# Tuning a minibinder against an AbiV family protein

The target, an AbiV family abortive infection protein from Gammaproteobacteria: MNKLEIAPNMLYRAAKSYIEAQDDFDYIQAILLAGSAMYICEPLLEEQGLPTQARERADRIIKLREACVKMDNNKLKITWDAKLFTERNKEHIRCVSRVEDRKVYNALKHSGIFGFDKKTRTRYTKKKASDDLEMIDILGENLDFRTAAEDIIIDAIQDYKNLDFNGKFKPYNLGIEIRRVLDCIYLEDAF

The starting 64-residue minibinder: SLKEEIRKVLKSKDKELKEQFFEAIFEVLKPYFPSYLKSGDSKEAKKYIRYQIRQDLRYYLRID

Backbone model:
């Protein structure tokens, strides 16, 4: 059994746990399964020189900010703002988009927030574990476990679908139920 | 700011305003989705892109 068969099976089970959820712990299970599948796919995409879904989203956000869409006399107007995002600003958006995509999953895996000082090549504590117990501090007022589960399942499915399967990998071992999950736009439509 | 305009639109109960806003963003971002999304299936491709645009906006509002 290899990880390219495991990841889509985990995504199917994540989607099923989300659809059939009875409480927040079912959503938490879905998040853990989908996040694990996402972390299987990411290094494979990196080896193939292909973008993650989070990278694709970040690049779209960068373009949206450059486009400056607004209403003008009941007509939508699009202007290209020549205000430059430096490569540093663009890289920041890419980094925070990746972090945002994974933050609930990572918070469920462990307590505490750590950083890395590139100059000293050392790991340091941003938030000690005993100060990182409350999931409301991660979810805020804009997320709940249901929404976080839906978001990460869809995003992990897209990461799996971004993989290049030409030549090596054969998704023929995937049943119709798994394929419906991978091909849906809304998870509710896969069942 | 762009974030404030997005927040107003997403909270609005005016469906026509929401539709105009998403169509404008769709036209800006359309070339940056895979044209490879089965060119010729405009209905399903548009549905997929609209979903992704909504997710892009939601994520943008949550990041600095």
């Amino acid at each position: 059994m290899n990880k390219l068969e495991i990841a889509p099976n985990m995504l199917y089970r994540a989607a099923k746990s989300y659809i059939e959820a009875q409480d927040d712990f079912d959503y938490i299970q879905a998040i853990l399964l989908a996040g694990s599948a996402m972390y299987i796919c990411e290094p494979l995409l990196e080896e193939q020189g292909l973008p993650t879904q989070a990278r694709e989203r970040a690049d779209r956000i960068i373009k949206l900010r450059e486009a400056c869409v607004k209403m003008d006399n009941n007509k939508l107007k699009i202007t290209w703002d020549a205000k430059l995002f430096t490569e540093r600003n663009k890289e920041h958006i890419r980094c925070v988009s990746r972090v945002e995509d994974r933050k609930v999953y990572n918070a469920l895996k462990h307590s505490g927030i750590f950083g890395f000082d590139k100059k000293t090549r050392t790991r340091y504590t941003k938030k000690k574990a005993s100060d990182d117990l409350e999931m409301i501090d991660i979810l805020g007022e804009n997320l709940d476990f249901r929404t976080a589960a839906e978001d990460i399942i869809i995003d992990a499915i897209q990461d799996y679908k971004n993989l290049d399967f030409n030549g090596k990998f054969k998704p023929y071992n995937l049943g119709i139920e798994i394929r419906r999950v991978l091909d849906c736009i809304y998870l509710e439509d896969a069942f | 700011s762009l974030k404030e305009e997005i927040r107003k639109v997403l909270k609005s109960k005016d469906k026509e305003l929401k539709e105009q806003f998403f169509e404008a963003i769709f036209e800006v971002l359309k070339p940056y989705f895979p044209s490879y999304l089965k060119s010729g299936d405009s209905k399903e491709a548009k549905k997929y892109i609209r979903y992704q645009i909504r997710q892009d906006l939601r994520y943008y509002l949550r990041i600095d």

The site was mostly helical. The target offered basic Arg57 and Arg60, acidic Glu100, Asp101, Glu150, Asp151 and Asp155, and hydrophobic patches around Leu64 and Ile185. The binder faced it mainly with helices 2 and 4.

All structures and binding changes here are computational predictions, not experimental observations. Each round was compared with the working design, the best one up to that point. Mutated residues always belong to the binder, and their contact partners to the target.

## Helix 4 and the charged centre

Round 1 tried Y51K+Q55K. Tyr51 had rested against target Ile154, Ile185 and Tyr186, while Gln55 hydrogen-bonded to Asp151. Predicted affinity was essentially unchanged, so the starting design stayed. Lys51 formed a salt bridge with Glu150, and Lys55 paired with Asp151 and Asp155. Lost aromatic packing and the closeness of Lys55 to target Arg57 may have cancelled those gains.

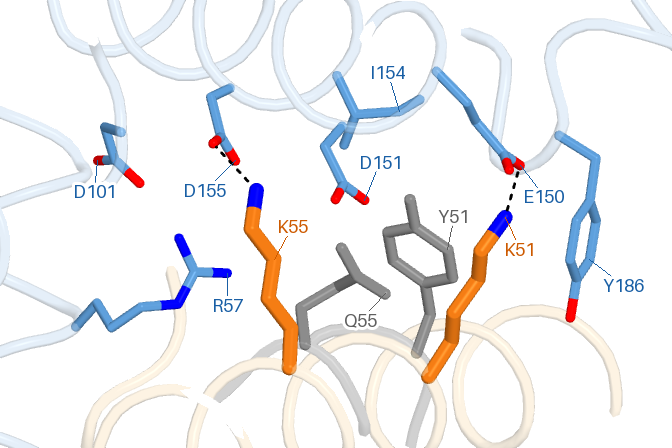
Binder Y51K+Q55K near target Arg57, Glu150, Asp151 and Asp155, with old side chains gray, new ones orange and target residues blue. Only one of the repeated predictions is pictured each time, with dashes for its possible hydrogen bonds; only those that persist from model to model count as bonds in the text.

Round 2 tested Q55K+D56Q, replacing Gln55, the partner of target Asp151, and Asp56, which had salt-bridged to Arg57 and Arg60. The modelled interface deteriorated sharply. Lys55 reached Asp155 and Gln56 hydrogen-bonded to Arg60 in a shifted pose. Since Q55K had been tolerated before, the likelier cause was removing a negative charge from beside the target's arginines.

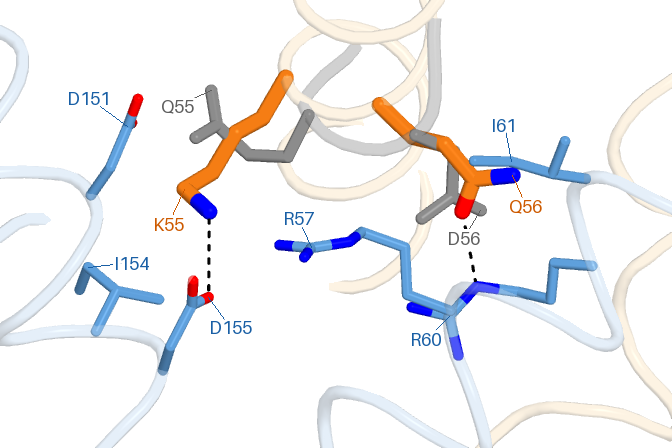
Binder Q55K+D56Q near target Arg57, Arg60 and Asp155.

## The hydrophobic patches and acidic rim

Round 3 introduced I25Q+Y51H. Ile25 in helix 2 had touched target Leu64, and Tyr51 had covered the Ile185 patch. This variant underperformed in silico. The binder moved, Gln25 only grazed Leu64, and His51 lost Ile154. More polar side chains probably suited these greasy surfaces less well.

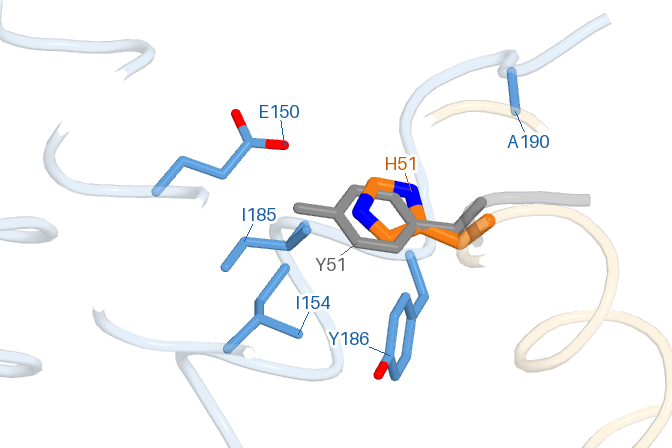
Binder Y51H beside target Ile154, Ile185 and Tyr186.

In round 4, L29I+R62N changed a helix 2 leucine lying against target Arg60 and Leu64 and a helix 4 arginine paired with Glu100. Predicted affinity was lower. The pose shifted, with Ile29 keeping the same partners and Asn62 finding no stable one, which suggested that the lost salt bridge mattered.

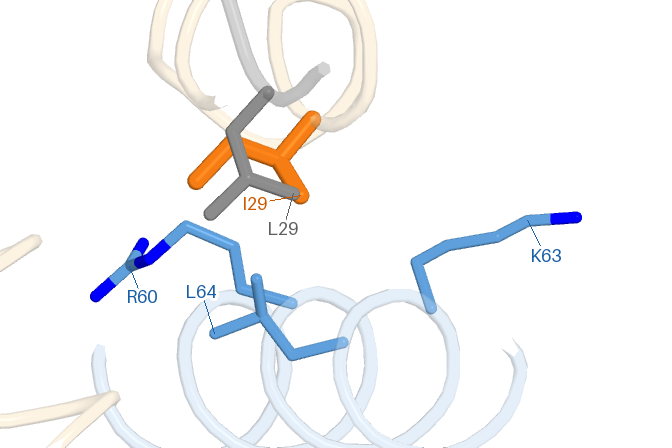
Binder L29I beside target Arg60, Lys63 and Leu64.

Round 5, Y51R+R62E, again replaced the ring on the target's Ile185 patch and the arginine facing Glu100. The modelled interface deteriorated. In a shifted pose, Arg51 bridged to Glu150 and Asp151, and Glu62 to Lys118. These pairs apparently did not repay the loss of the Glu100 bridge and the packing on Ile185 and Tyr186.

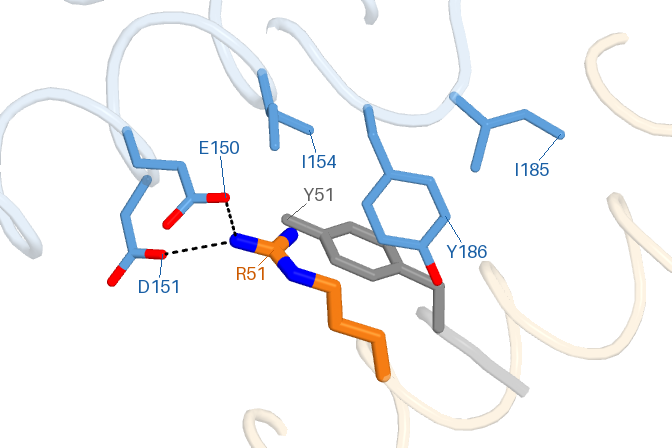
Binder Y51R near target Glu150, Asp151 and Ile154.

Round 6 combined Y32L+Y51K. Tyr32, in the loop after helix 2, had leaned on target Lys63, and Tyr51 on Ile154, Ile185 and Tyr186. The pair outperformed the start in silico and became the working design. As the binder resettled, Leu32 touched Arg60 as well as Lys63, while Lys51 paired with Glu150 and kept Ile185 and Tyr186. Lysine can pack with its stem while its tip meets an acid, which may have helped, though neither mutation was tested alone.

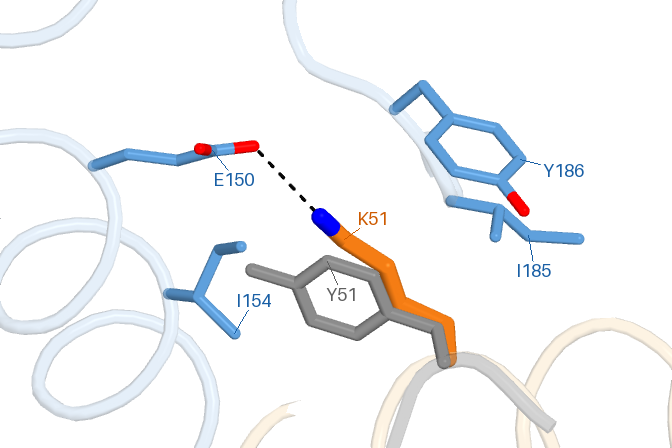
Binder Y51K near target Glu150, Ile185 and Tyr186.

## The end of helix 4 and the loops

Round 7 made R58S+I63L. Arg58 had salt-bridged to target Asp151, and Ile63, just past helix 4, had nestled against Ile61, Val96 and Glu100. Predicted affinity was much lower. Ser58 made no lasting contact, Leu63 retained only Val96, and binder Gln55 lost its hydrogen bonds to Asp151 and Asp155. Poorer charge pairing and thinner packing could both have contributed.

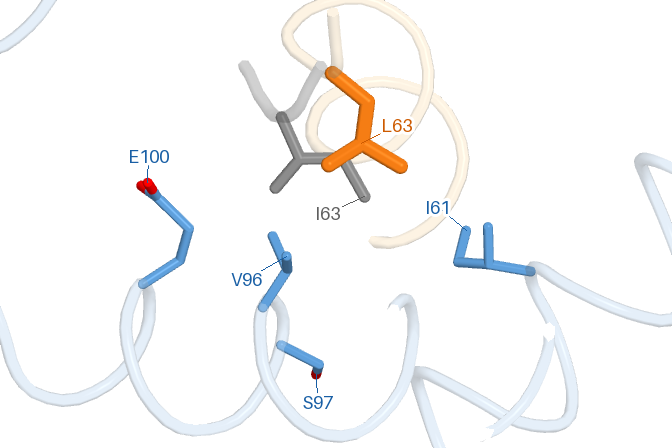
Binder I63L among target Ile61, Val96 and Glu100.

Round 8 brought I25V+K51Y+Y59R. Ile25 had contacted target Leu64, Lys51 had paired with Glu150, and Tyr59 had hydrogen-bonded to Asp101 and Asp155. The variant performed about equally in silico and was not kept. Val25 still reached Leu64, Tyr51 hydrogen-bonded to Glu150, and Arg59 bridged to Asp101, Asp151 and Asp155. Repulsion from target Arg57 and the loss of binder Gln55's hydrogen bonds may have offset the new bridges.

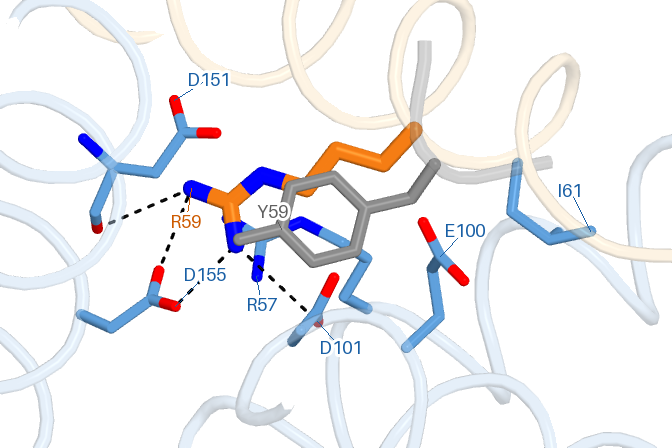
Binder Y59R near target Arg57, Asp101, Asp151 and Asp155.

Round 9 tried L32Y+K47T, where Leu32 had lain along target Arg60 and Lys63, and Lys47 of helix 4 along Ile185 and Tyr186. It underperformed in silico. Tyr32 kept the leucine's partners, but binder Val28 and Leu29 lost Lys63, and the shorter Thr47 missed Tyr186. Either loss of packing might explain the result.

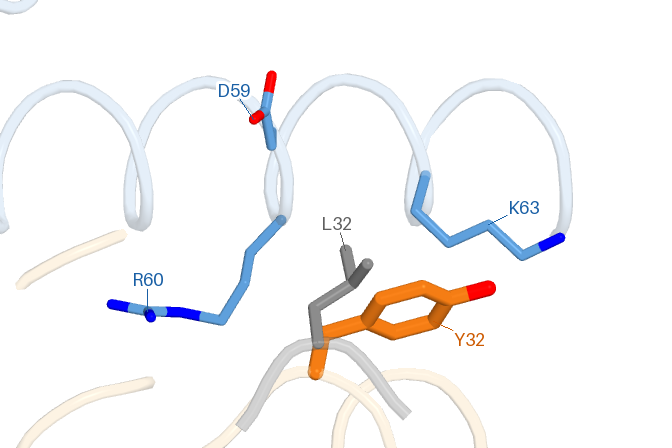
Binder L32Y beside target Asp59, Arg60 and Lys63.

Round 10 tested Q55R+Y59T, a helical turn apart. Gln55 had hydrogen-bonded to target Asp155 and the Asp151 backbone, and Tyr59 to Asp101 and Asp155. The modelled interface improved, and both mutations were carried forward. Arg55 bridged to Asp101, Asp151 and Asp155 despite nearby target Arg57. Thr59 kept the Asp101 hydrogen bond and added packing with Ile61 and Ser97. The smaller threonine plausibly gave the broad guanidinium group room to span the acids.

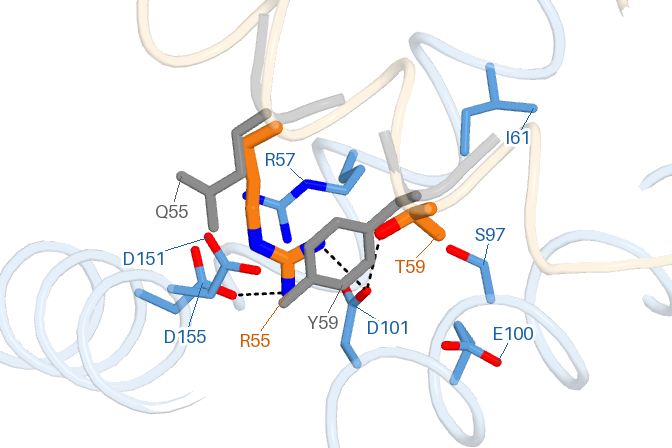
Binder Q55R+Y59T among target Arg57, Asp101, Asp151 and Asp155.

## The basic patch and the helix 2 face

Round 11 introduced L29H+E44D+D56G. Leu29 had touched target Arg60 and Lys63, Glu44 had touched Ile185, and Asp56 had paired with Arg57 and Arg60. The variant underperformed badly in silico. His29 hydrogen-bonded to the Arg60 backbone, Asp44 had no steady partner, and Gly56 hardly reached the target. As in round 2, losing Asp56 was the main suspect, and glycine may also have loosened helix 4.

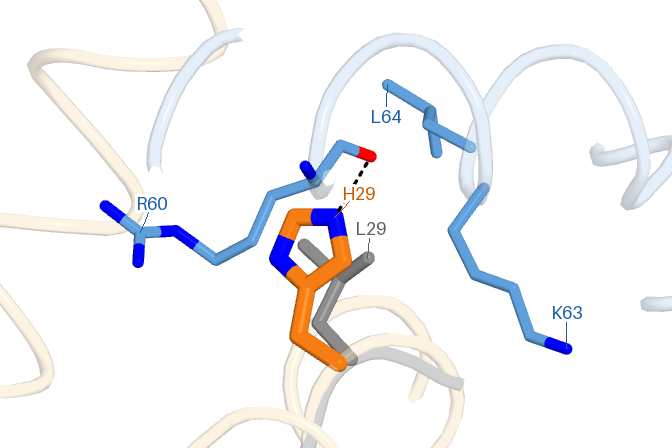
Binder L29H beside target Arg60, Lys63 and Leu64.

Round 12 made V28G+S35K+E44K. Val28 had sat against target Lys63 and Ile78, Ser35 in helix 3 had lacked a stable partner, and Glu44 in helix 4 had met Ile185. Predicted affinity was higher, making this the working design. Gly28 and Lys35 only brushed the target, and Lys44 stayed on Ile185. Elsewhere, binder Leu2, Leu17 and Phe21 gained contacts with Ala67, Leu76 and Ile78, respectively. Removing the valine perhaps let helices 1 and 2 settle onto the target's strands, although the charge changes could also have helped.

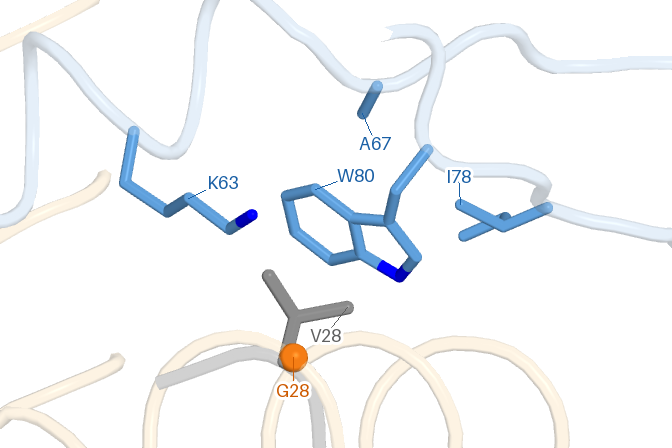
Binder V28G near target Lys63, Ala67, Ile78 and Trp80.

In round 13, L17I+D56F altered a leucine resting on target Leu76 and the aspartate paired with Arg57 and Arg60. The modelled interface deteriorated severely. Ile17 kept Leu76, but Phe56 lay against Ile61 and the pose shifted. Hydrophobic bulk seemed no substitute for the charge.

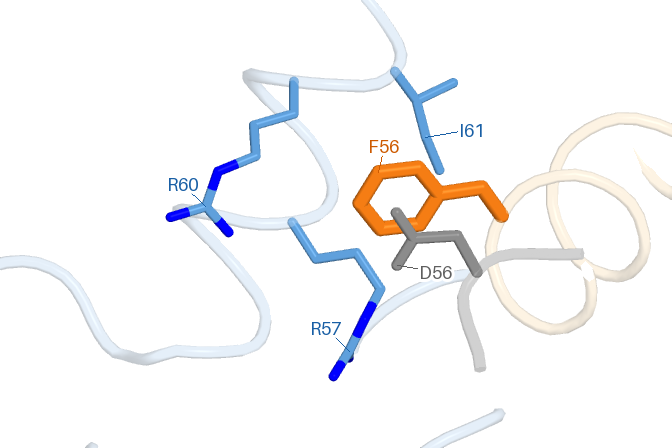
Binder D56F near target Arg57, Arg60 and Ile61.

Round 14 combined Q20K+K35S+T59Y. Gln20 had skimmed target Lys75 and Leu76, Lys35 had skimmed Lys161 and Asn162, and Thr59 had hydrogen-bonded to Asp101. Predicted affinity came out lower. Lys20 had no stable contact, Ser35 hydrogen-bonded to Gln53, Glu56 and Asn162, and Tyr59 kept Asp101 but lost Ser97. Binder Leu2 and Leu17 also left Ala67 and Leu76, which may have outweighed the new hydrogen bonds.

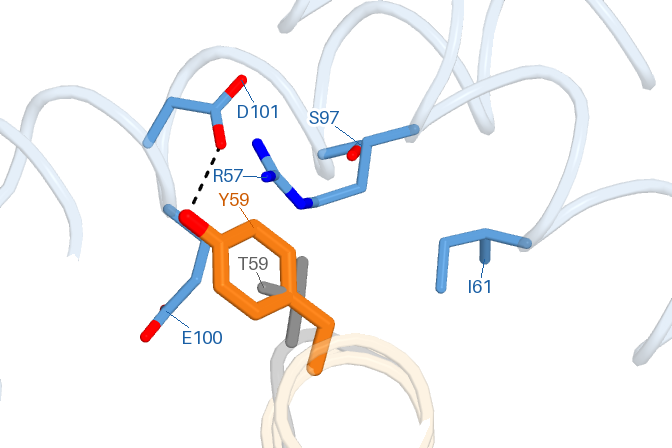
Binder T59Y among target Arg57, Ile61, Ser97 and Asp101.

Round 15 tried I25V+F26L. Ile25 had fitted against target Leu64, Ile78 and Trp80, while Phe26 had no steady target contact. The pair underperformed in silico and was dropped. The shorter Val25 barely reached that patch, and Leu26 remained off the interface. Looser packing was a likely cause, though an effect of Leu26 on the binder's fold could not be excluded.

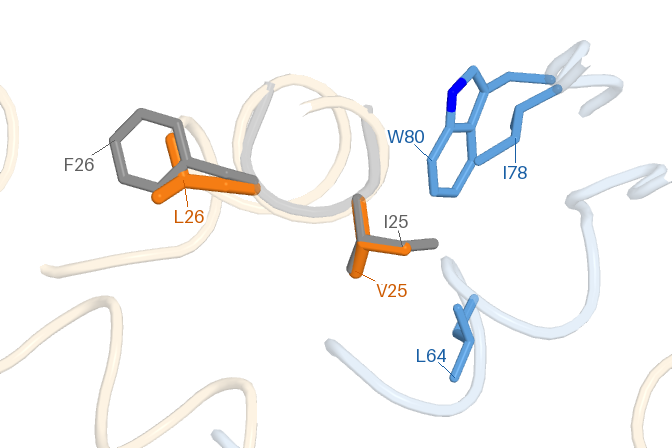
Binder I25V+F26L with target Leu64, Ile78 and Trp80.

## The whole interface

The best design came from round 12 and carried V28G+Y32L+S35K+E44K+Y51K+Q55R+Y59T. It far outperformed the start in silico, with a confidently predicted interface.

Its sequence: SLKEEIRKVLKSKDKELKEQFFEAIFEGLKPLFPKYLKSGDSKKAKKYIRKQIRRDLRTYLRID

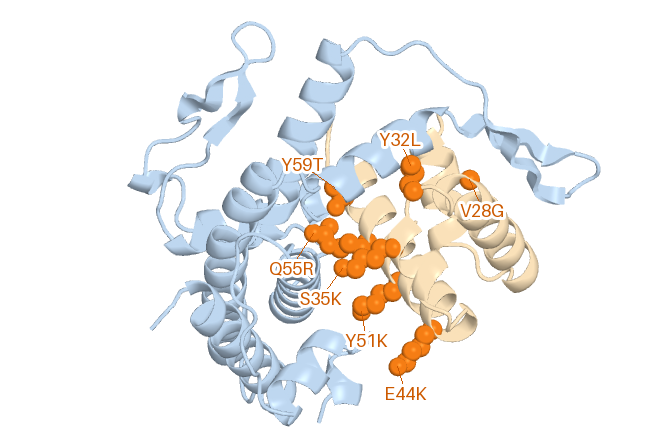
The final complex, with the target pale blue, the binder pale orange and side chains that differ from the start as orange spheres.

The predictions favored matched charges along binder helix 4: Asp56 against target Arg57 and Arg60, Arg58 against Asp151, Arg62 against Glu100, and Arg55, accompanied by a small Thr59, among Asp101, Asp151 and Asp155.

Around that centre they favored close packing. Binder Ile25 filled the target's Leu64 patch, Leu29 and Leu32 lay along Arg60 and Lys63, and long side chains at binder positions 47 and 51 covered Ile185 and Tyr186. Lysine and tyrosine both appeared workable at 51, and glycine at 28 accompanied wider contact with the target's strands.

The predictions argued most consistently against replacing binder Asp56. Variants that removed Arg58 or Arg62, or put a polar residue at 25, also fared poorly, and extra salt bridges did not reliably help when existing contacts were lost. Because every round changed several residues, these single-position preferences remain inferences.